# Refining a minibinder against a MarR family transcriptional regulator

The target is a DNA-binding regulator of the MarR family: MTAAPSATAPEPIPTEVELADAIMRASKRMRKATFHRLAPHGLTPSQGRALDTLSWSGGRGIRLNQLAERLRIAPRSATTVVDALEAAGLVTRSPDPDDRRATLLQLTERGEAAVAQIAAVRQEVAAEYFGPVSSAERVTLLHLLRTAEEAYEQAHPHHGPHGHQHPHPHATPVQQP

The starting minibinder has 65 residues: SIAELILNINFIEMAISQLEKPEDIDPGMDAEEREDYIEALKEALAKAKKELAAEESGEGEEEEQ

Structure prediction before any mutation:
């Protein structure tokens, strides 16, 4: 009985490919650890992301179609997620003060508690995964990832509704606030 | 409390039902992740149902008066 496929040797793998693979593995491991810890609370990944999104949106809440867009799921799927959260008492629907035909989604008090629990689990998982990496190295890694993301967005403006111009992408760096 | 256990059981059951559908509710989750999470939810469900049964036995004592 032979072992599972092993790594083949001799071609050097470009560093950016190794980085991409490592990032994807890290993401998957942390997601798995997070959701295994959330299972006793009945949260699916989509429900957890929905609660987090609503928490970030502040006290006014957001509309269902905005939630669906941020979660990158179909509106019908967002309805299913929200119905479950509402039935669990974590989310309510209320009229949008700017458009009374629209409904805003807001966290309840129990929803806020669930968000805090999710945040605590995410912090535990991240601390376990990145614990061997020093604080300074974690800050550097975060900066590098953010830099790559910003450059990618600028080079691919057709991903947005219309290209948003960076005022002077190659000018002298602007002082950070 | 019994009410909190019942709500949790229902929420876990809904989560299992959502994940067992192959549709687009969690399109970023691969099959291995989905199976792992369904297994974890089923274990949590069994534990919660056992806890509910224990609570119902203990809380029935007031009705004997």
């Amino acid at each position: 009985m032979t072992a599972a496929p092993s790594a083949t040797a001799p071609e050097p793998i470009p560093t950016e490919v190794e980085l991409a693979d490592a990032i994807m593995r890290a993401s998957k491991r942390m997601r798995k650890a997070t959701f295994h810890r959330l299972a006793p609370h009945g949260l699916t990944p989509s429900q957890g992301r929905a609660l987090d999104t609503l928490s970030w949106s502040g006290g006014r809440g957001i509309r269902l179609n905005q939630l669906a867009e941020r979660l990158r799921i179909a509106p019908r799927s967002a309805t299913t997620v929200v119905d479950a959260l509402e039935a669990a008492g974590l989310v309510t629907r209320s009229p949008d003060p700017d458009d009374r035909r629209a409904t805003l989604l807001q966290l309840t008090e129990r929803g806020e508690a669930a968000v805090a629990q999710i945040a605590a689990v995410r912090q535990e998982v991240a601390a376990e995964y990145f614990g061997p990496v020093s604080s300074a190295e974690r800050v550097t890694l975060l900066h590098l990832l953010r830099t790559a993301e910003e450059a990618y967005e600028q080079a691919h403006p057709h991903h947005g509704p219309h290209g948003h111009q960076h005022p002077h992408p190659h000018a002298t760096p602007v002082q950070q606030p | 409390s019994i009410a909190e256990l019942i709500l949790n059981i229902n929420f876990i059951e809904m989560a299992i039902s959502q994940l067992e559908k192959p549709e687009d509710i969690d399109p970023g989750m691969d099959a291995e992740e989905r199976e792992d999470y369904i297994e974890a939810l089923k274990e949590a469900l069994a534990k919660a149902k056992k806890e509910l049964a224990a609570e119902e036995s203990g809380e029935g004592e007031e009705e004997e008066q």

The binder's first helix lies against target Gly42, Gln47, Ala84 and Ala88. A loop crosses target Ser46, Arg49 and Ser77, and the second helix meets a basic stretch containing target Lys28, Arg31 and Lys32. All structures and outcomes here are computed, not measured. Substitutions always refer to the binder, and the residues they touch belong to the target.

## The second helix and the loop

The first design combines D24A, E33H and L41V. Binder Asp24 grazes Ile73 and Ser77, Glu33 rests against Lys28 and forms a salt bridge with Arg31, and Leu41 touches Ala39. It comes out far behind the start in the prediction. No reliable placement emerges, possibly in part because histidine cannot replace the salt bridge.

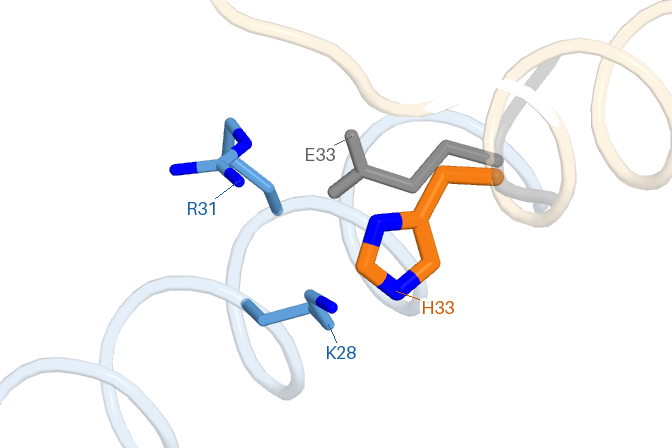
E33H overlaid on the earlier pose near target Lys28 and Arg31, with the old side chain gray, the new one orange and target residues blue. Here and below, any dashes link polar atoms that lie close in one sampled model; the text follows the consensus of the predictions, so the two can differ.

Next come I25L, where isoleucine touches target Ser77 and Thr80, and L41T, where leucine meets Ala39. The modelled interface improves, making this the best design so far. Leu25 keeps the same partners, Thr41 only brushes Phe35 and Ala39, and binder Ala15 now reaches Gly42. The helices may settle differently, though neither substitution can be credited alone.

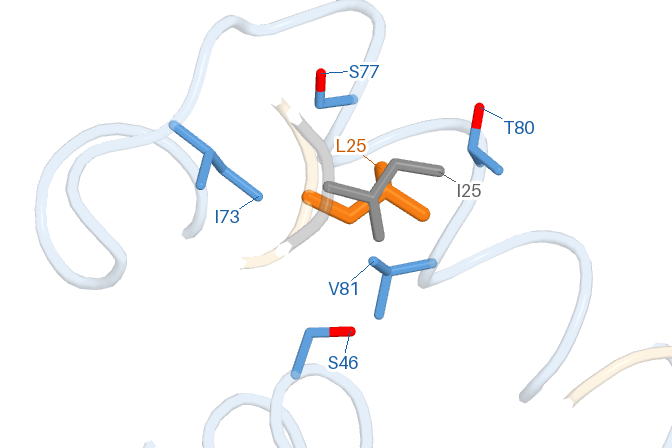
I25L among target Ser77, Thr80 and Val81.

## Along both helices

F11Y, M14K, L25R and E32Q are tried on this new background. Binder Phe11 sits in a patch including Leu43, Ala88 and Leu90, Met14 touches Ala84, Leu25 meets Ser77 and Thr80, and Glu32 skims Lys28. The calculation disfavors the design. Its position is uncertain, perhaps because charges replace nonpolar contacts.

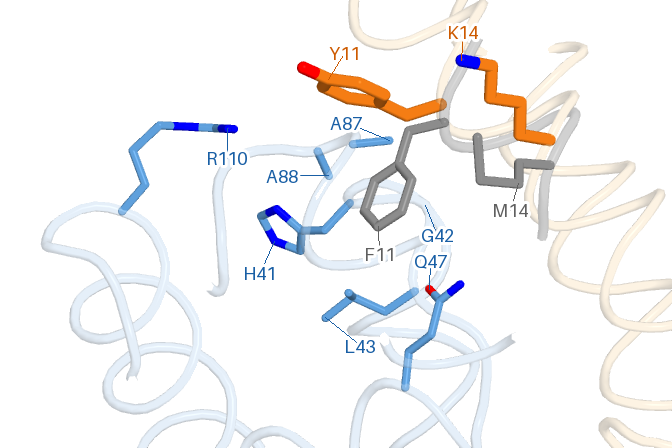
F11Y and M14K near target Leu43, Ala87 and Ala88.

M14R, A15F, Q18S and E33Y alter, respectively, contacts with target Ala84 and Gly42, hydrogen bonds to Gln47 and Thr80, and the Arg31 salt bridge. The set is computed to be very unfavorable. The binder finds no clear seat, and crowding by phenylalanine at target Gly42 is one possible cause.

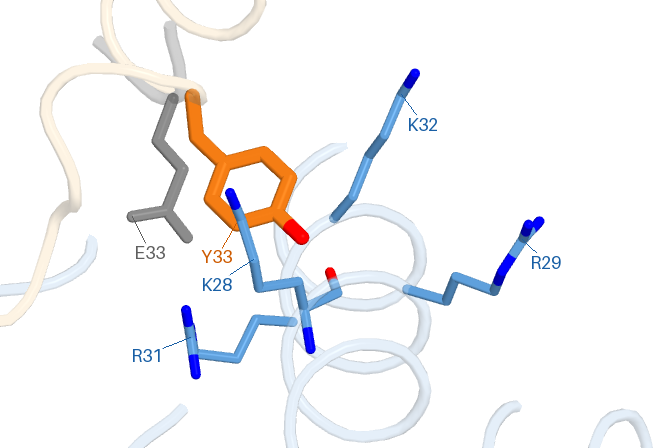
E33Y superimposed on the earlier pose beside target Lys28, Arg31 and Lys32.

A15L replaces the alanine against target Gly42, while T41V replaces the threonine grazing Phe35 and Ala39. The modelled interface deteriorates sharply. There are no dependable contacts to inspect, but valine is about the size of threonine, so lack of room at position 15 is a plausible explanation.

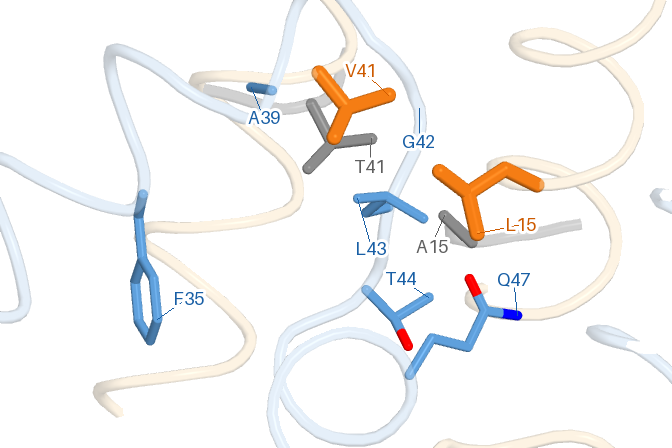
A15L and T41V with target Phe35, Ala39 and Gly42.

E32D shortens a glutamate just within reach of target Lys28, and Y37M removes a ring resting on Phe35 and Pro45. The prediction is about level, and neither substitution is kept. Met37 still touches Phe35, which may suffice, while Asp32 has no lasting partner.

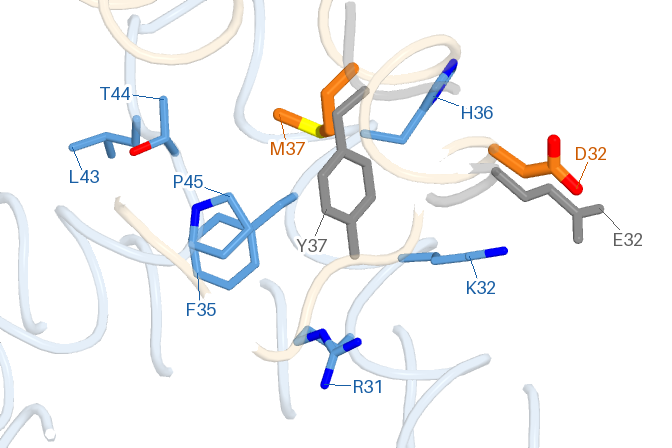
Y37M and E32D near target Lys32, Phe35 and Pro45.

## The first helix and the adjoining loop

Another design joins F11Y, Q18F, L19N and L25R. Binder Phe11 covers the patch around Ala88, Gln18 hydrogen-bonds to Gln47 and Thr80, Leu19 touches Thr44, and Leu25 meets Ser77 and Thr80. It falls behind in the prediction. With its placement unresolved, the loss of two nonpolar leucines is only a candidate cause.

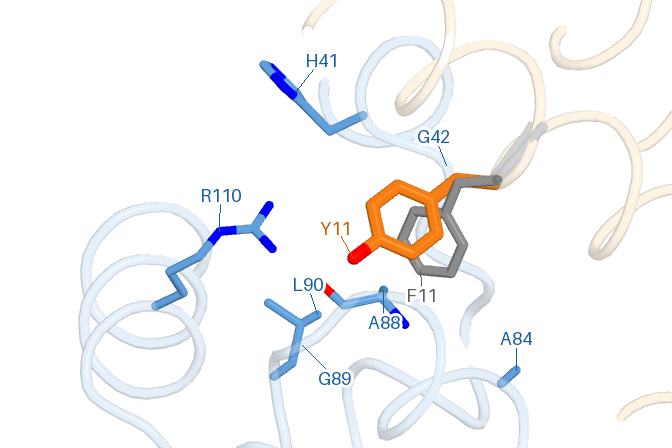
F11Y laid onto the earlier pose near target Ala84, Ala88 and Leu90.

L25M changes the leucine on target Ser77 and Thr80, and A40Q the alanine against His36. The pair is disfavored by the calculation. The binder no longer docks convincingly, perhaps because longer, flexible side chains suit these spots less well.

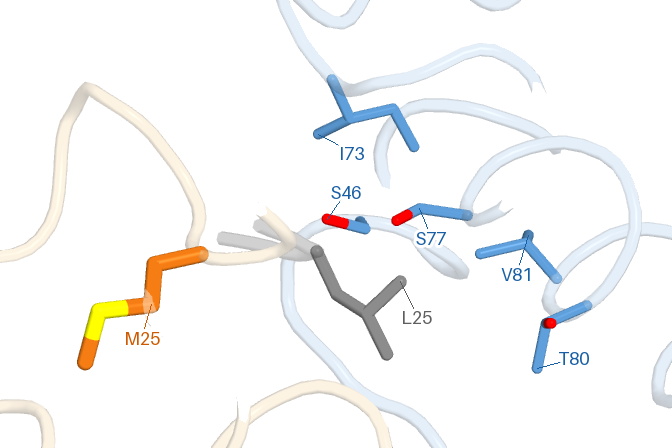
L25M beside target Ile73, Ser77 and Thr80.

L19M and L25A replace the leucines lying on target Thr44 and on Ser77 and Thr80. This design is computed to be strongly unfavorable. No arrangement can be trusted, and alanine may be too small to anchor the loop.

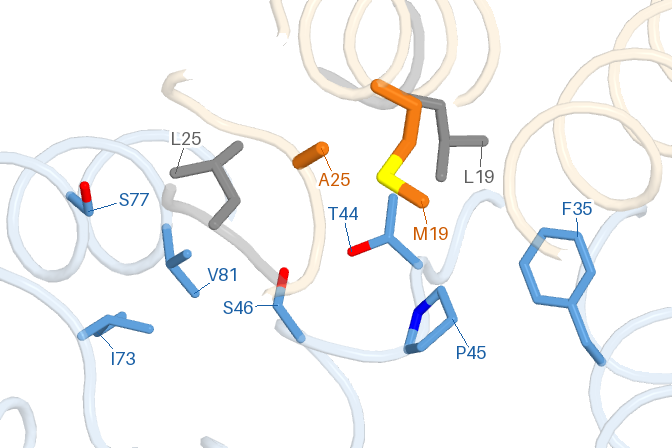
L25A and L19M overlaid on the earlier pose with target Thr44, Ser77 and Val81.

## Facing the basic residues

D26V, E33L, D36Q and A40T replace three acids paired with target Arg49, Arg31 and Lys32, plus the alanine on His36. The result trails far behind in the prediction. The binder lacks a settled position, plausibly because neutral side chains cannot complement this positive surface.

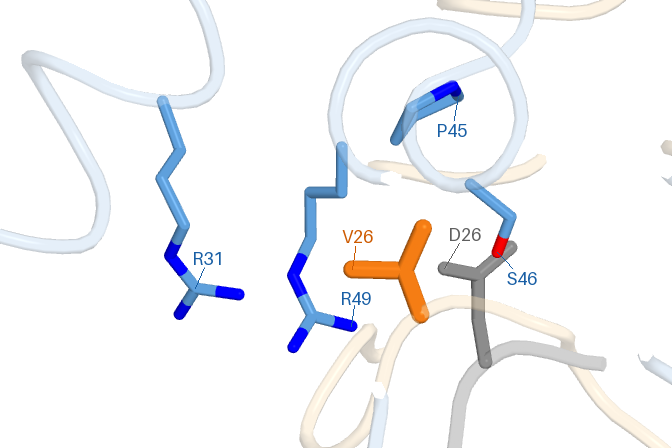
D26V near target Ser46 and Arg49.

M29F changes the methionine on target Pro45, and D36E lengthens the aspartate bonded to Lys32 and His36. The modelled interface deteriorates. Phe29 retains Pro45 and Glu36 retains Lys32, but the His36 hydrogen bond disappears and binder Asp26 lets go of Ser46. Either larger residue might displace the loop.

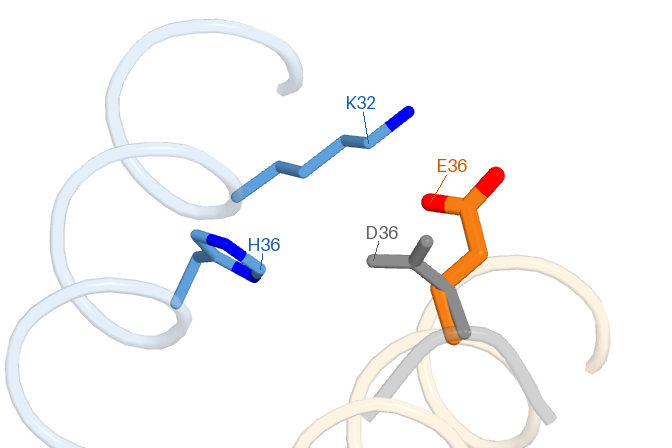
D36E with target Lys32 and His36.

## Around target Thr80 and Ile73

F11N, Q18L and P27R replace the phenylalanine spread over the patch at target Ala88, the glutamine bonded to Gln47 and Thr80, and the proline on Ile73. The design comes out far ahead in the prediction and becomes the best so far. Leu18 nestles among Thr44, Gln47, Thr80, Val81 and Ala84, while Asn11 keeps only Ala88 and Arg27 brushes Arg72. Binder Asp24 gains a hydrogen bond to the Ala74 backbone. Leucine probably suits this methyl-rich hollow, although its contribution is not isolated.

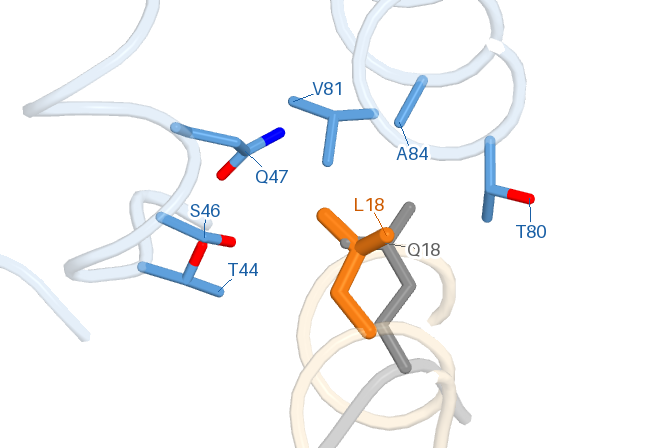
Q18L among target Thr44, Gln47, Thr80, Val81 and Ala84.

From there, L18I swaps that leucine for its isomer, and E33S replaces the glutamate on target Lys28 and Arg31. The calculation disfavors them. Ile18 reaches only Thr44 and Gln47, and Ser33 makes no salt bridge. Branching nearer the backbone, the lost charge or both could be responsible.

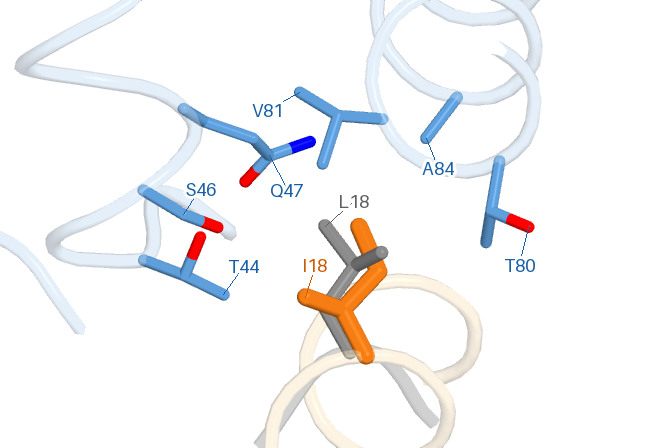
L18I near target Thr44, Gln47 and Val81.

L19M, L25F, R27H and E32K follow. Binder Leu19 touches Thr44, Leu25 now lies among Ser46, Ile73, Ser77 and Val81, and Arg27 and Glu32 skim Arg72 and Lys28. The modelled interface deteriorates greatly. Docking becomes uncertain: a ring may overfill the space at 25, and lysine may be repelled by the basic surface.

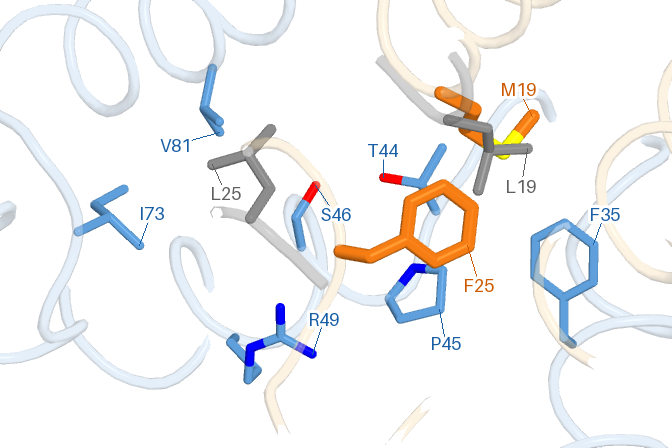
L25F and L19M superimposed on the earlier pose near target Thr44, Ile73 and Val81.

L18N, P22A, D26E and R27M alter the leucine in the hollow, a proline on target Ser77 and Thr80, the aspartate paired with Arg49, and the arginine near Arg72. The calculation strongly disfavors this design. Met27 finds Ile73, but Asn18 makes only faint contact, and Ala22 and Glu26 have no stable partners. Lost packing and the missing salt bridge probably both matter.

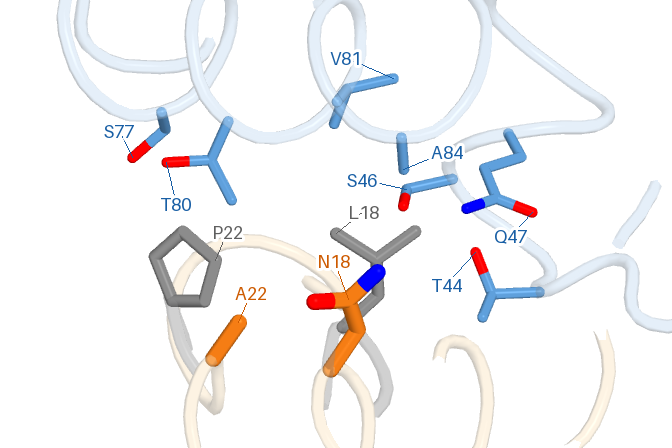
L18N and P22A with target Gln47, Ser77 and Thr80.

## Around target Lys28 and His36

G28A, E32R and E33Y replace a glycine grazing target Arg31, a glutamate near Lys28 and the glutamate bridged to Arg31. The design lands far behind in the prediction. Its contacts are unresolved, but trading acids for arginine and tyrosine likely spoils the charge match.

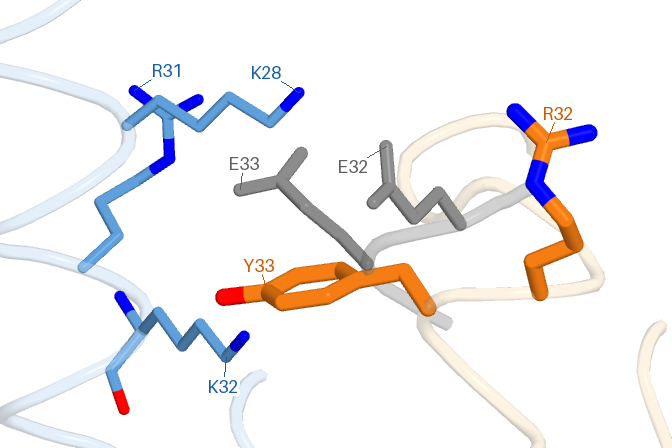
E33Y and E32R facing target Lys28, Arg31 and Lys32.

L7I, I12V, D30W and A40R span the binder. Leu7 skims target Ala87 and Arg110, Ile12 touches Pro40, Asp30 pairs with Lys28, and Ala40 meets His36. They are computed to be highly unfavorable. No clear complex forms in the model, perhaps because a salt bridge is removed and a bulky cation approaches His36.

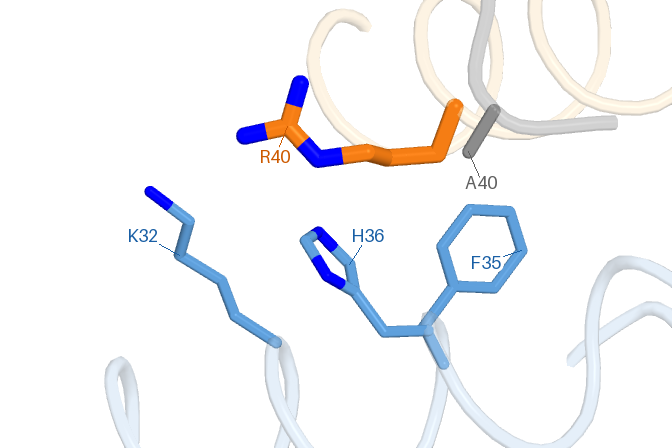
A40R beside target Lys32, Phe35 and His36.

K21N, G28D, D36Y and E51R come together. Binder Lys21 and Glu51 have no regular partners, Gly28 brushes Arg31, and Asp36 touches Lys32 and hydrogen-bonds to His36. The calculation favors this design, and all four substitutions are kept. Tyr36 preserves those contacts and also lies against His36, while binder Glu32 gains a salt bridge to Lys32. The ring may supply useful packing, though the other three substitutions could act without steady contact.

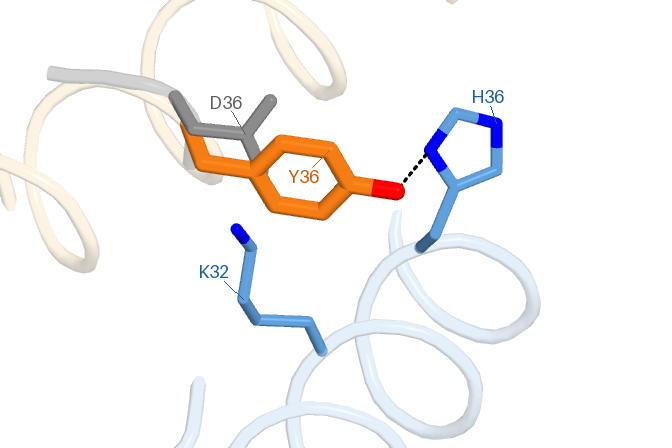
D36Y with target Lys32 and His36.

## The whole interface

The best design overall carries F11N, Q18L, K21N, I25L, P27R, G28D, D36Y, L41T and E51R. It comes out far ahead of the start in the prediction, with a confidently modelled interface.

Its sequence is: SIAELILNINNIEMAISLLENPEDLDRDMDAEEREYYIEATKEALAKAKKRLAAEESGEGEEEEQ

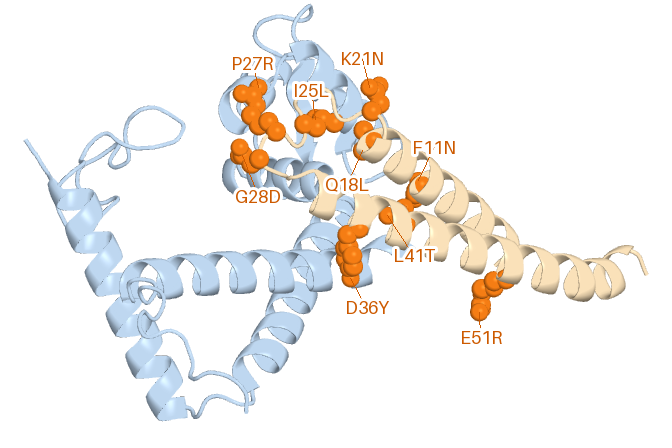
The final complex, with the target pale blue, the binder pale orange and side chains that differ from the start as orange spheres.

The predictions favor leucines at binder positions 18 and 25, against the target surface around Gln47, Ser77, Thr80 and Val81. They also favor an acidic face, with binder Asp26 meeting target Arg49, Glu33 meeting Arg31, and Asp30 and Glu32 facing Lys28 and Lys32. Tyrosine at 36 appears to suit target His36, whereas the rings at 11 and 37 seem dispensable.

Because substitutions come in groups, each preference is an inference. The calculations argue against enlarging binder Ala15 or Ala40, replacing Leu19, putting isoleucine or asparagine at 18, or making 25 tiny, aromatic or charged. They likewise favor keeping Asp26 and Glu33, since every design that replaces either is predicted to fall behind.